User: The target is a DUF5666 domain-containing protein: MKKYLILLVVALFFTAAKAFDKGEWTGFISDDKCGAKGNNKGHAACAKDCVKKGAKIVFVSGGKVYAIKDTKKAENFVGEEVTVSGSITDGVLEITKLVKKSE

The starting nanobody, numbered sequentially rather than by an antibody scheme, is: QLQLQESGPGLVKPSETLSLTCTVSGGSSSISGYYWSWIRQPPGKGLEWIGHILGSEITNYNPSLENRVTISVDTSKNQFSLKLSSVTAADTAVYYCARDVTGDDDPGDFDYRGQGTLVTVSS

Here is the predicted structure of the unmutated complex.
Amino acid sequence: MKKYLILLVVALFFTAAKAFDKGEWTGFISDDKCGAKGNNKGHAACAKDCVKKGAKIVFVSGGKVYAIKDTKKAENFVGEEVTVSGSITDGVLEITKLVKKSE
Amino acid sequence: QLQLQESGPGLVKPSETLSLTCTVSGGSSSISGYYWSWIRQPPGKGLEWIGHILGSEITNYNPSLENRVTISVDTSKNQFSLKLSSVTAADTAVYYCARDVTGDDDPGDFDYRGQGTLVTVSS
């Protein structure tokens, strides 16, 4: 009978699992119609109007557009530049803290 | 350079489901942060926007098709997909996948578009 060392292959399966990105980002609360153009105060009125008409609230940062998992923290900041703390997974931002950016 | 490539069956029977996949590769090939769209062009007609997905959560569909359309994303494969159910001959078209940075439905403003794939609906 051959004696085998049971090799516990703890292969760290680095599956192509979605990275859990915790961080802090500065950008604009905007709408999903304006997309990346909602990146300045000039679009604030359009963003507010679009959201009032049913557009989805999004976060625009670094030329990219992120859906927001729970928009409750963001809904009063449409058109505003903010700093958000939280995580981005598969293009979806989950906000843990939101602060209006001071100039 | 970012590349988008459509794949799927070129022939679909009436009443069945048309299923296409777009593979995103090259350049800055991340799915995250962009609108991923399906458009089509029936023979001899203009481009028609089918719908898009932003991230994995926000979908918008052409109201004329919305009851039959599902768009989904698989970020682990850098792919997004179209399913169009209950097809008829009217669904025969060249289908394109595309990327955009805005959520409007103008099919002429995409920053990247695939080569297109012909799907014929025939018994």
């Amino acid at each position: 009978m051959k004696k085998y060392l049971i090799l516990l292959v703890v292969a760290l399966f680095f599956t192509a699992a979605k990275a859990f990105d915790k961080g802090e980002w500065t950008g604009f609360i905007s709408d999903d119609k304006c997309g990346a153009k909602g990146n300045n105060k000039g679009h604030a009125a359009c963003a507010k109007d679009c959201v009032k008409k049913g557009a989805k609230i999004v976060f625009v940062s670094g030329g990219k557009v992120y859906a927001i998992k729970d928009t409750k923290k963001a809904e009063n900041f449409v058109g505003e530049e903010v700093t958000v703390s939280g995580s981005i997974t598969d293009g979806v931002l989950e906000i843990t803290k939101l602060v209006k950016k001071s100039e | 350079q970012l590349q988008l490539q459509e794949s799927g069956p070129g022939l679909v029977k009436p009443s069945e489901t048309l299923s296409l996949t777009c593979t995103v590769s090259g350049g800055s090939s991340s799915i995250s942060g962009y609108y991923w769209s399906w458009i089509r062009q029936p023979p001899g007609k203009g481009l028609e926007w089918i719908g898009h997905i932003l991230g994995s959560e926000i979908t918008n569909y052409n109201p004329s098709l919305e009851n039959r359309v599902t768009i989904s994303v698989d970020t682990s494969k850098n792919q997004f997909s179209l399913k169009l159910s209950s097809v008829t001959a009217a669904d025969t078209a060249v289908y394109y996948c595309a990327r955009d940075v805005t959520g409007d439905d103008d099919p002429g403003d995409f920053d990247y578009r695939g080569q297109g794939t012909l799907v014929t609906v025939s018994s």

Model: The structures and the effects of each mutation are computed predictions, not measurements.

User: Pick the word for the Y34S variant's predicted binding: stronger or weaker?

Model: Much weaker. In the starting design, Tyr34 in the binder's CDR1 rests against target Lys64. With serine, no reliable binding pose emerges. The small side chain probably cannot replace the broad surface that a ring offers to lysine.

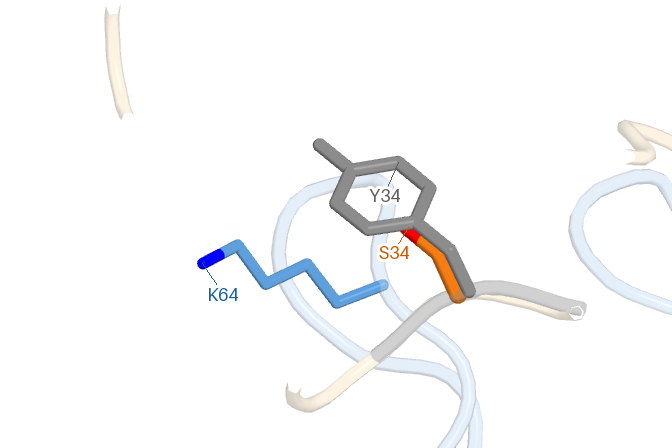
Y34S beside target Lys64, with the old side chain gray, the new one orange and the target residue blue. Each close-up shows one of several predicted models, with close polar atoms joined by dashes; some don't hold up in repeat predictions, and the text doesn't count them.

User: Is Y35R predicted to make the binder stickier?

Model: No, far less sticky. CDR1's Tyr35 hydrogen-bonds to the backbone of target Asp32 and lies against target Gly35 and Val65. The arginine variant cannot be placed with confidence, suggesting that a flexible, charged chain suits this spot poorly.

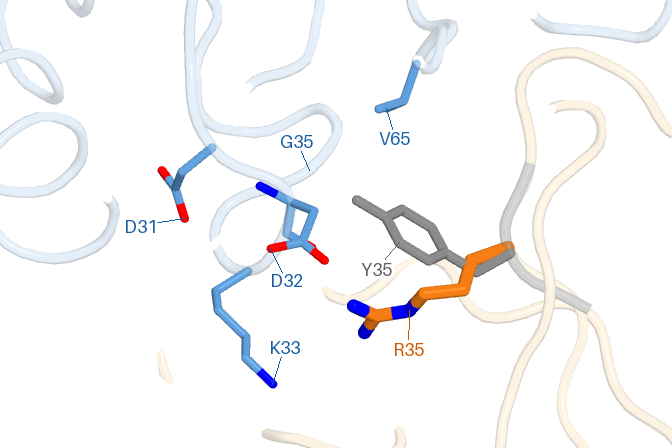
Y35R laid onto the earlier pose, with target Asp31, Asp32, Lys33, Gly35 and Val65.

User: Is S32G expected to bind more strongly than the incumbent, the best design so far?

Model: No, more weakly. Ser32 in CDR1 hydrogen-bonds to the backbone of target Gly91, whereas glycine only grazes the target. Binder Glu57 gains contact with target Ala67, but that apparently does not make up for the missing hydroxyl.

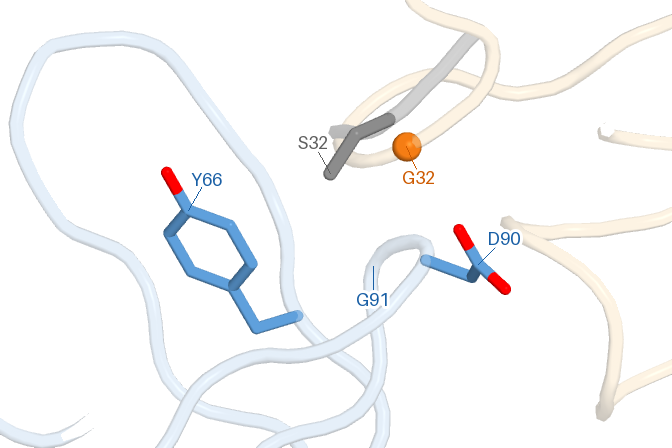
S32G with target Tyr66, Asp90 and Gly91.

User: Does D100S impair predicted binding?

Model: No, it improves it, and this variant becomes the incumbent. Neither aspartate nor serine at this CDR3 position keeps a steady hold on the target, so the contacts do not explain the gain.

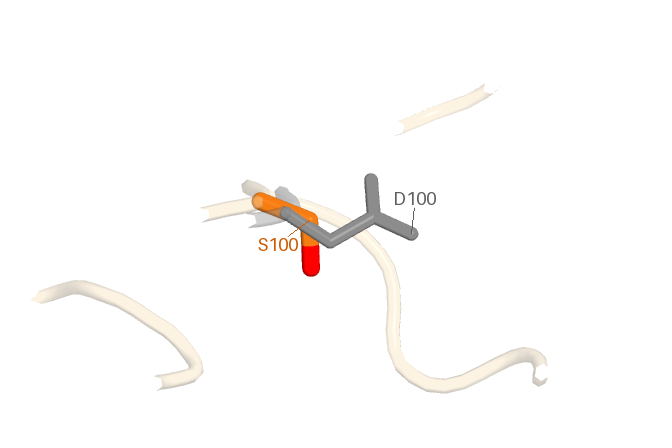
D100S, with no target residue near enough to draw.

User: Weaker or stronger in the predictions: the binder with G55R?

Model: Far weaker. Gly55 in CDR2 just brushes target Asp90 and Gly91, and arginine leaves the pose uncertain. There may be no room for a long side chain, or the binder's loop may need glycine's backbone freedom.

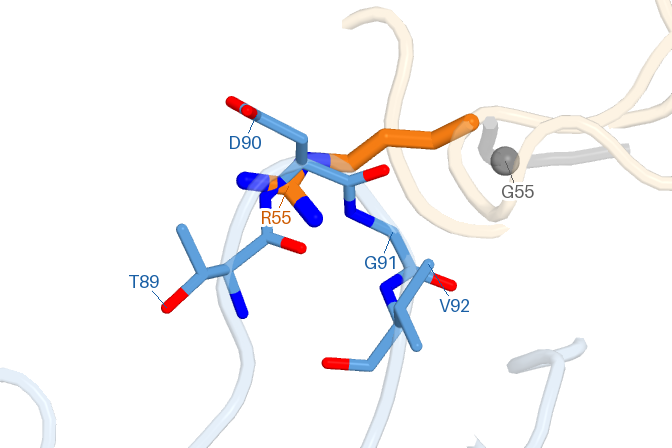
G55R laid onto the earlier pose, with target Thr89, Asp90, Gly91 and Val92.

User: Which word fits the I31L variant's modelled binding: stronger or weaker?

Model: Stronger, so I31L joins D100S in the incumbent. This CDR1 residue makes no consistent target contact before or after. Elsewhere, binder Asn60 gains a hydrogen bond to target Lys56. The benefit seems indirect, perhaps through how the loop settles.

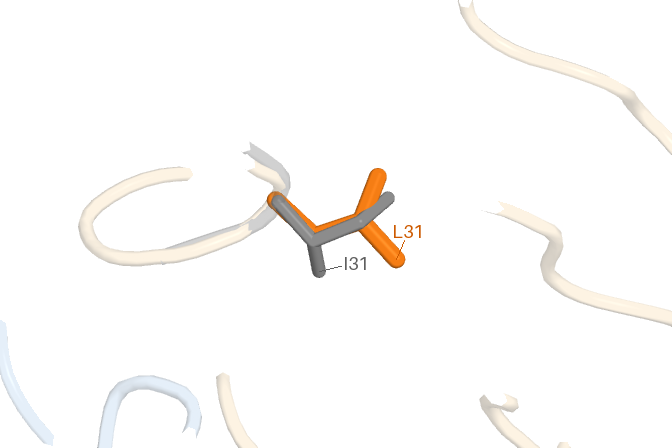
I31L, with no target residue within drawing range.

User: Does D104G make the binder stickier in the predictions?

Model: No, about equally sticky, and the incumbent stays. Both residues at this CDR3 position merely skim target Lys33. The hydrogen bond between binder Asn60 and target Lys56 disappears, which suggests that it matters little by itself.

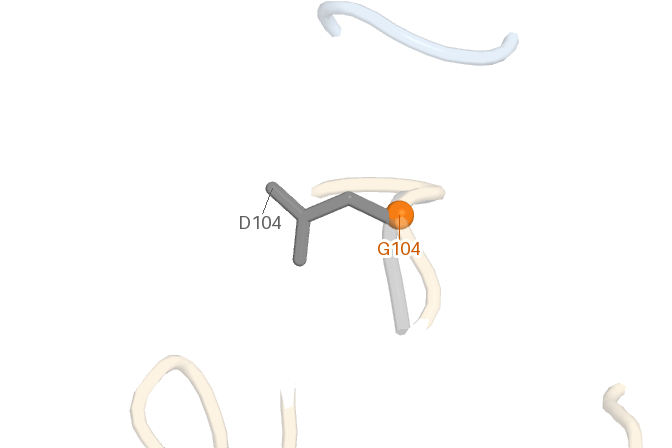
D104G, with the old binder laid onto the new pose and no target residue close enough to draw.

User: Is the S56N variant a stronger predicted binder than the incumbent?

Model: No, roughly equivalent, so it is not kept. Serine and asparagine at this CDR2 position both sit at the fringe of target Asp90 and Val92. Exchanging small polar side chains here seems to change little.

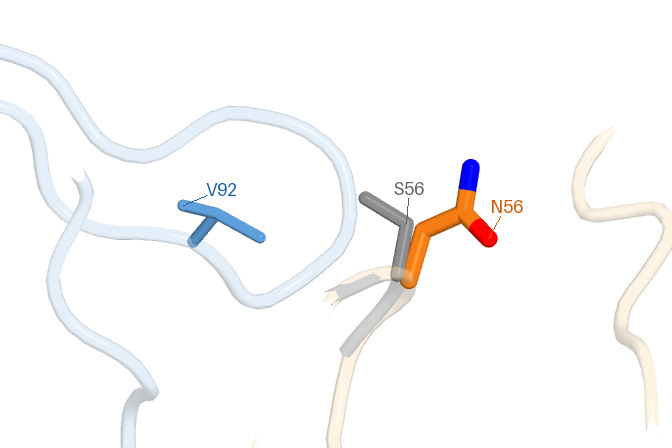
S56N beside target Val92.

User: Is Y34T expected to impair binding?

Model: Yes, severely. Threonine gives up the tyrosine's packing against target Lys64 and hardly reaches target Val65. Binder Ser32 loses its hydrogen bond to target Gly91, although binder Ser56 gains a backbone bond to target Asp90. As with serine, the missing ring is the likely problem.

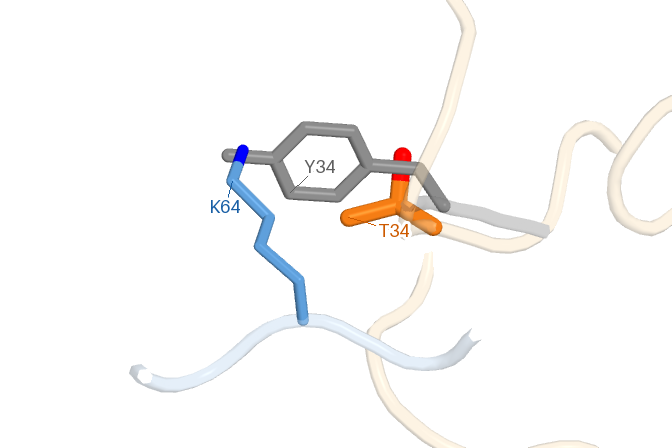
Y34T beside target Lys64.

User: With G33D, is computed binding weaker or stronger?

Model: Much weaker. Gly33 in CDR1 forms a backbone-to-backbone hydrogen bond with Val65 in a target strand. With aspartate, no dependable pose is found. Such a close approach between backbones plausibly leaves no space for a side chain, especially a charged one.

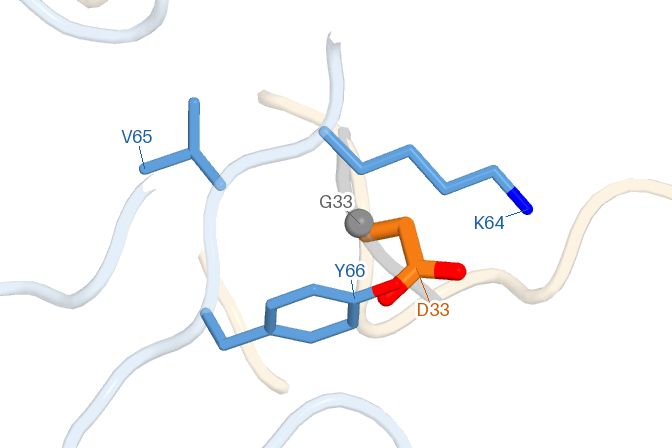
G33D laid onto the earlier pose, with target Lys64, Val65 and Tyr66.

User: Choose a word for the Y35W variant's predicted binding: stronger or weaker?

Model: Weaker, by a wide margin. Tyrosine bonds to the backbone of target Asp32 while fitting against target Gly35 and Val65, but tryptophan yields no convincing pose. Since arginine also fares badly, the site appears to need tyrosine's particular shape and hydroxyl, beyond bulk or aromaticity.

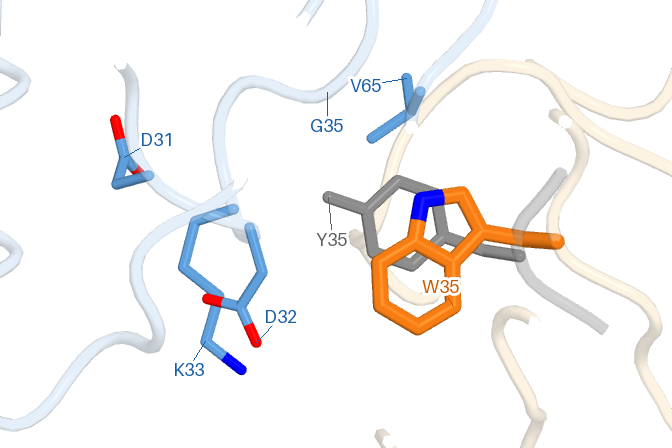
Y35W with target Asp31, Asp32, Lys33, Gly35 and Val65.

User: Is the binder expected to be stickier with I58R?

Model: No, much less sticky. CDR2's Ile58 lies against target Lys56 and Ala67. Arginine keeps those contacts, adding a salt bridge to target Asp32 and a hydrogen bond to the backbone of target Ile57, and other binder residues gain contacts too. However, its positive charge sits near target Lys56, and hydrogen bonds from binder Asn60 to that lysine and from binder Thr75 to target Asp90 vanish. Repulsion and rearrangement may outweigh the gains.

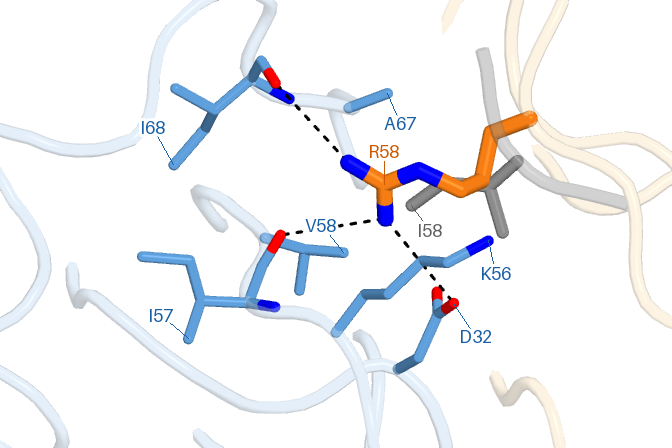
I58R with target Asp32, Lys56, Ile57, Val58, Ala67 and Ile68.

User: Does the Y34Q variant beat the incumbent in predicted binding strength?

Model: No, it is far weaker. Glutamine only brushes target Gly63, Lys64 and Val65, where tyrosine packs against the lysine. Binder Ser32 and Asn60 also lose their hydrogen bonds to target Gly91 and Lys56, respectively. A longer polar chain apparently cannot stand in for the ring either.

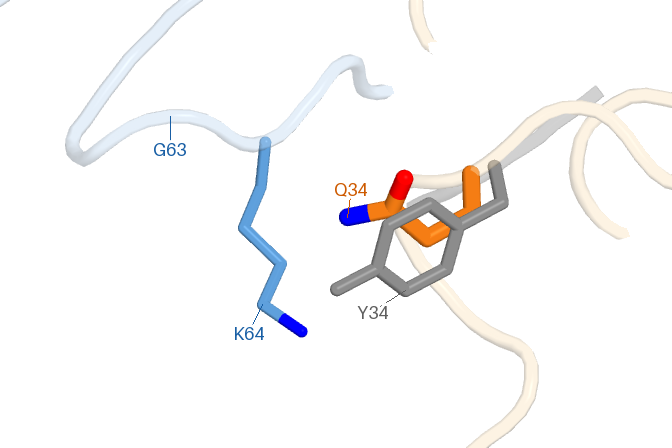
Y34Q with target Gly63 and Lys64.

User: Does V101W impair modelled binding?

Model: Yes, it does. Tryptophan at this CDR3 position retains valine's backbone hydrogen bond and packing with target Ala36, and binder Thr102 gains contact with target Cys34. The contacts leave the decline unexplained.

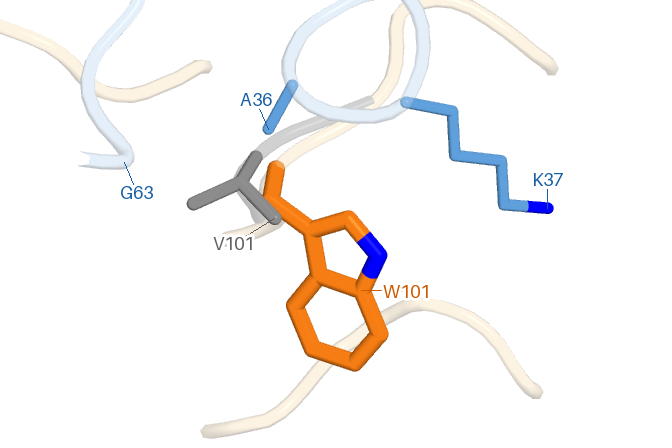
V101W with target Ala36, Lys37 and Gly63.

User: Weaker or stronger, as predicted: the binder with L54M?

Model: Far weaker. Leu54 in CDR2 rests on target Val65. Methionine also reaches target Val58, Tyr66 and Ala67, while binder Asn60 loses its bond to target Lys56. Touching more residues need not mean fitting better, and leucine's branched, less flexible shape may suit this patch more closely.

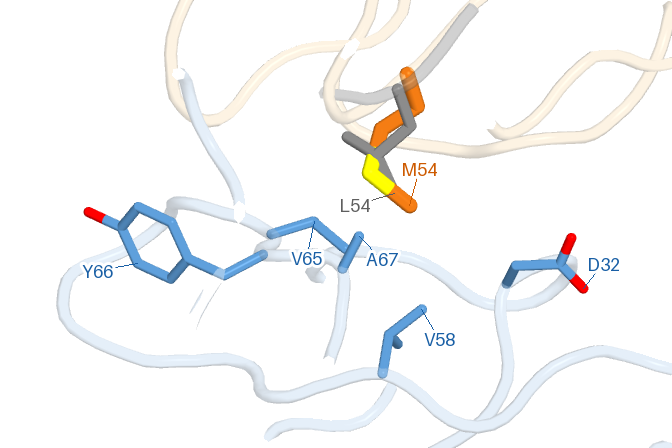
L54M with target Asp32, Val58, Val65, Tyr66 and Ala67.

User: Which describes the G103F variant's expected binding: stronger or weaker?

Model: Weaker. Gly103 in CDR3 makes a backbone-to-backbone hydrogen bond with target Lys33, which phenylalanine trades for packing. The bonds from binder Ser32 to target Gly91 and binder Asn60 to target Lys56 also go, so the ring may nudge the binder out of position.

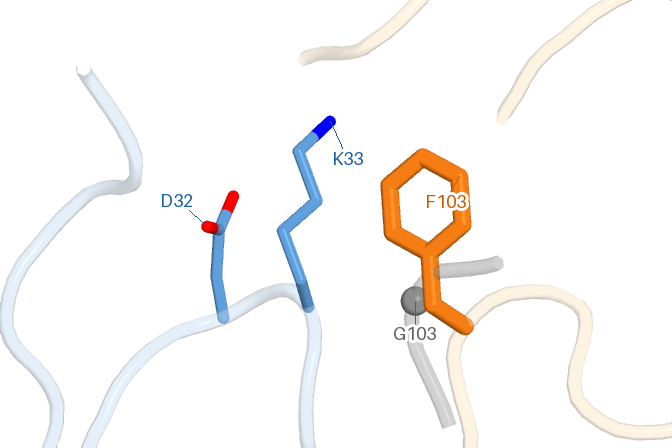
G103F with target Asp32 and Lys33.

User: Does G108L make the modelled binder stickier?

Model: No, less sticky. This CDR3 position has no lasting target contact with either residue, so the contacts offer no explanation. Glycine might help the loop take its shape.

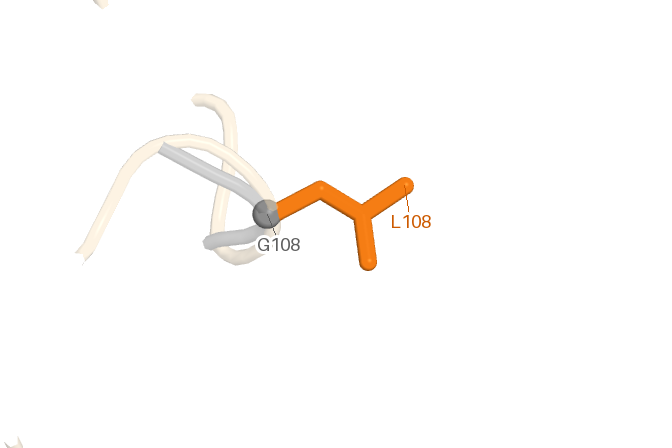
G108L, with no target residue close enough to show.

User: Is L54D predicted to impair binding?

Model: Yes, greatly. Leucine's nonpolar contact with target Val65 gives way to an uncertain pose. Burying aspartate's charge against a hydrophobic patch is probably costly, though the methionine variant suggests that shape matters as well.

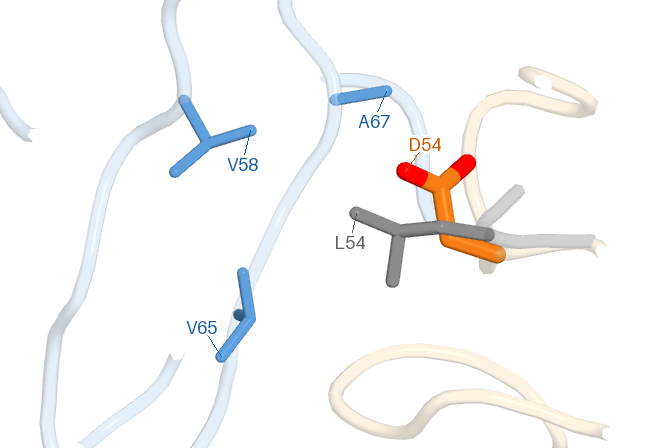
L54D laid onto the earlier pose, with target Val58, Val65 and Ala67.

User: Which design is best overall?

Model: The I31L+D100S variant, predicted to bind far better than the starting nanobody: QLQLQESGPGLVKPSETLSLTCTVSGGSSSLSGYYWSWIRQPPGKGLEWIGHILGSEITNYNPSLENRVTISVDTSKNQFSLKLSSVTAADTAVYYCARSVTGDDDPGDFDYRGQGTLVTVSS

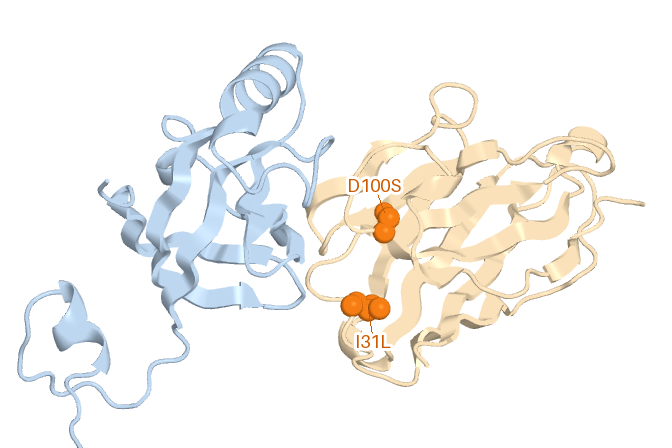
The final complex, with the target pale blue, the binder pale orange and the side chains changed by I31L+D100S as orange spheres.

User: What does this target want from a binder?

Model: The predictions favor keeping CDR1's contact residues: Ser32 to bond with target Gly91, Gly33 to meet the backbone of target Val65, Tyr34 to lay a ring on target Lys64, and Tyr35 to combine packing with a bond to target Asp32.

In CDR2, they favor branched, nonpolar Leu54 and Ile58, against target Val65 and Ala67 respectively, and glycine at binder position 55. In CDR3, compact Val101 and Gly103 suit backbone bonding to target Ala36 and Lys33. Binder Asn60 and framework Thr75 add hydrogen bonds to target Asp32 and Asp90, though no variant tests them.

The predicted gains come from binder Leu31 and Ser100, which adjoin contact residues without steadily touching the target. The predictions argue against replacing either contact tyrosine, adding bulk at the tested loop glycines, or putting charge on the nonpolar contacts, even when it creates a salt bridge.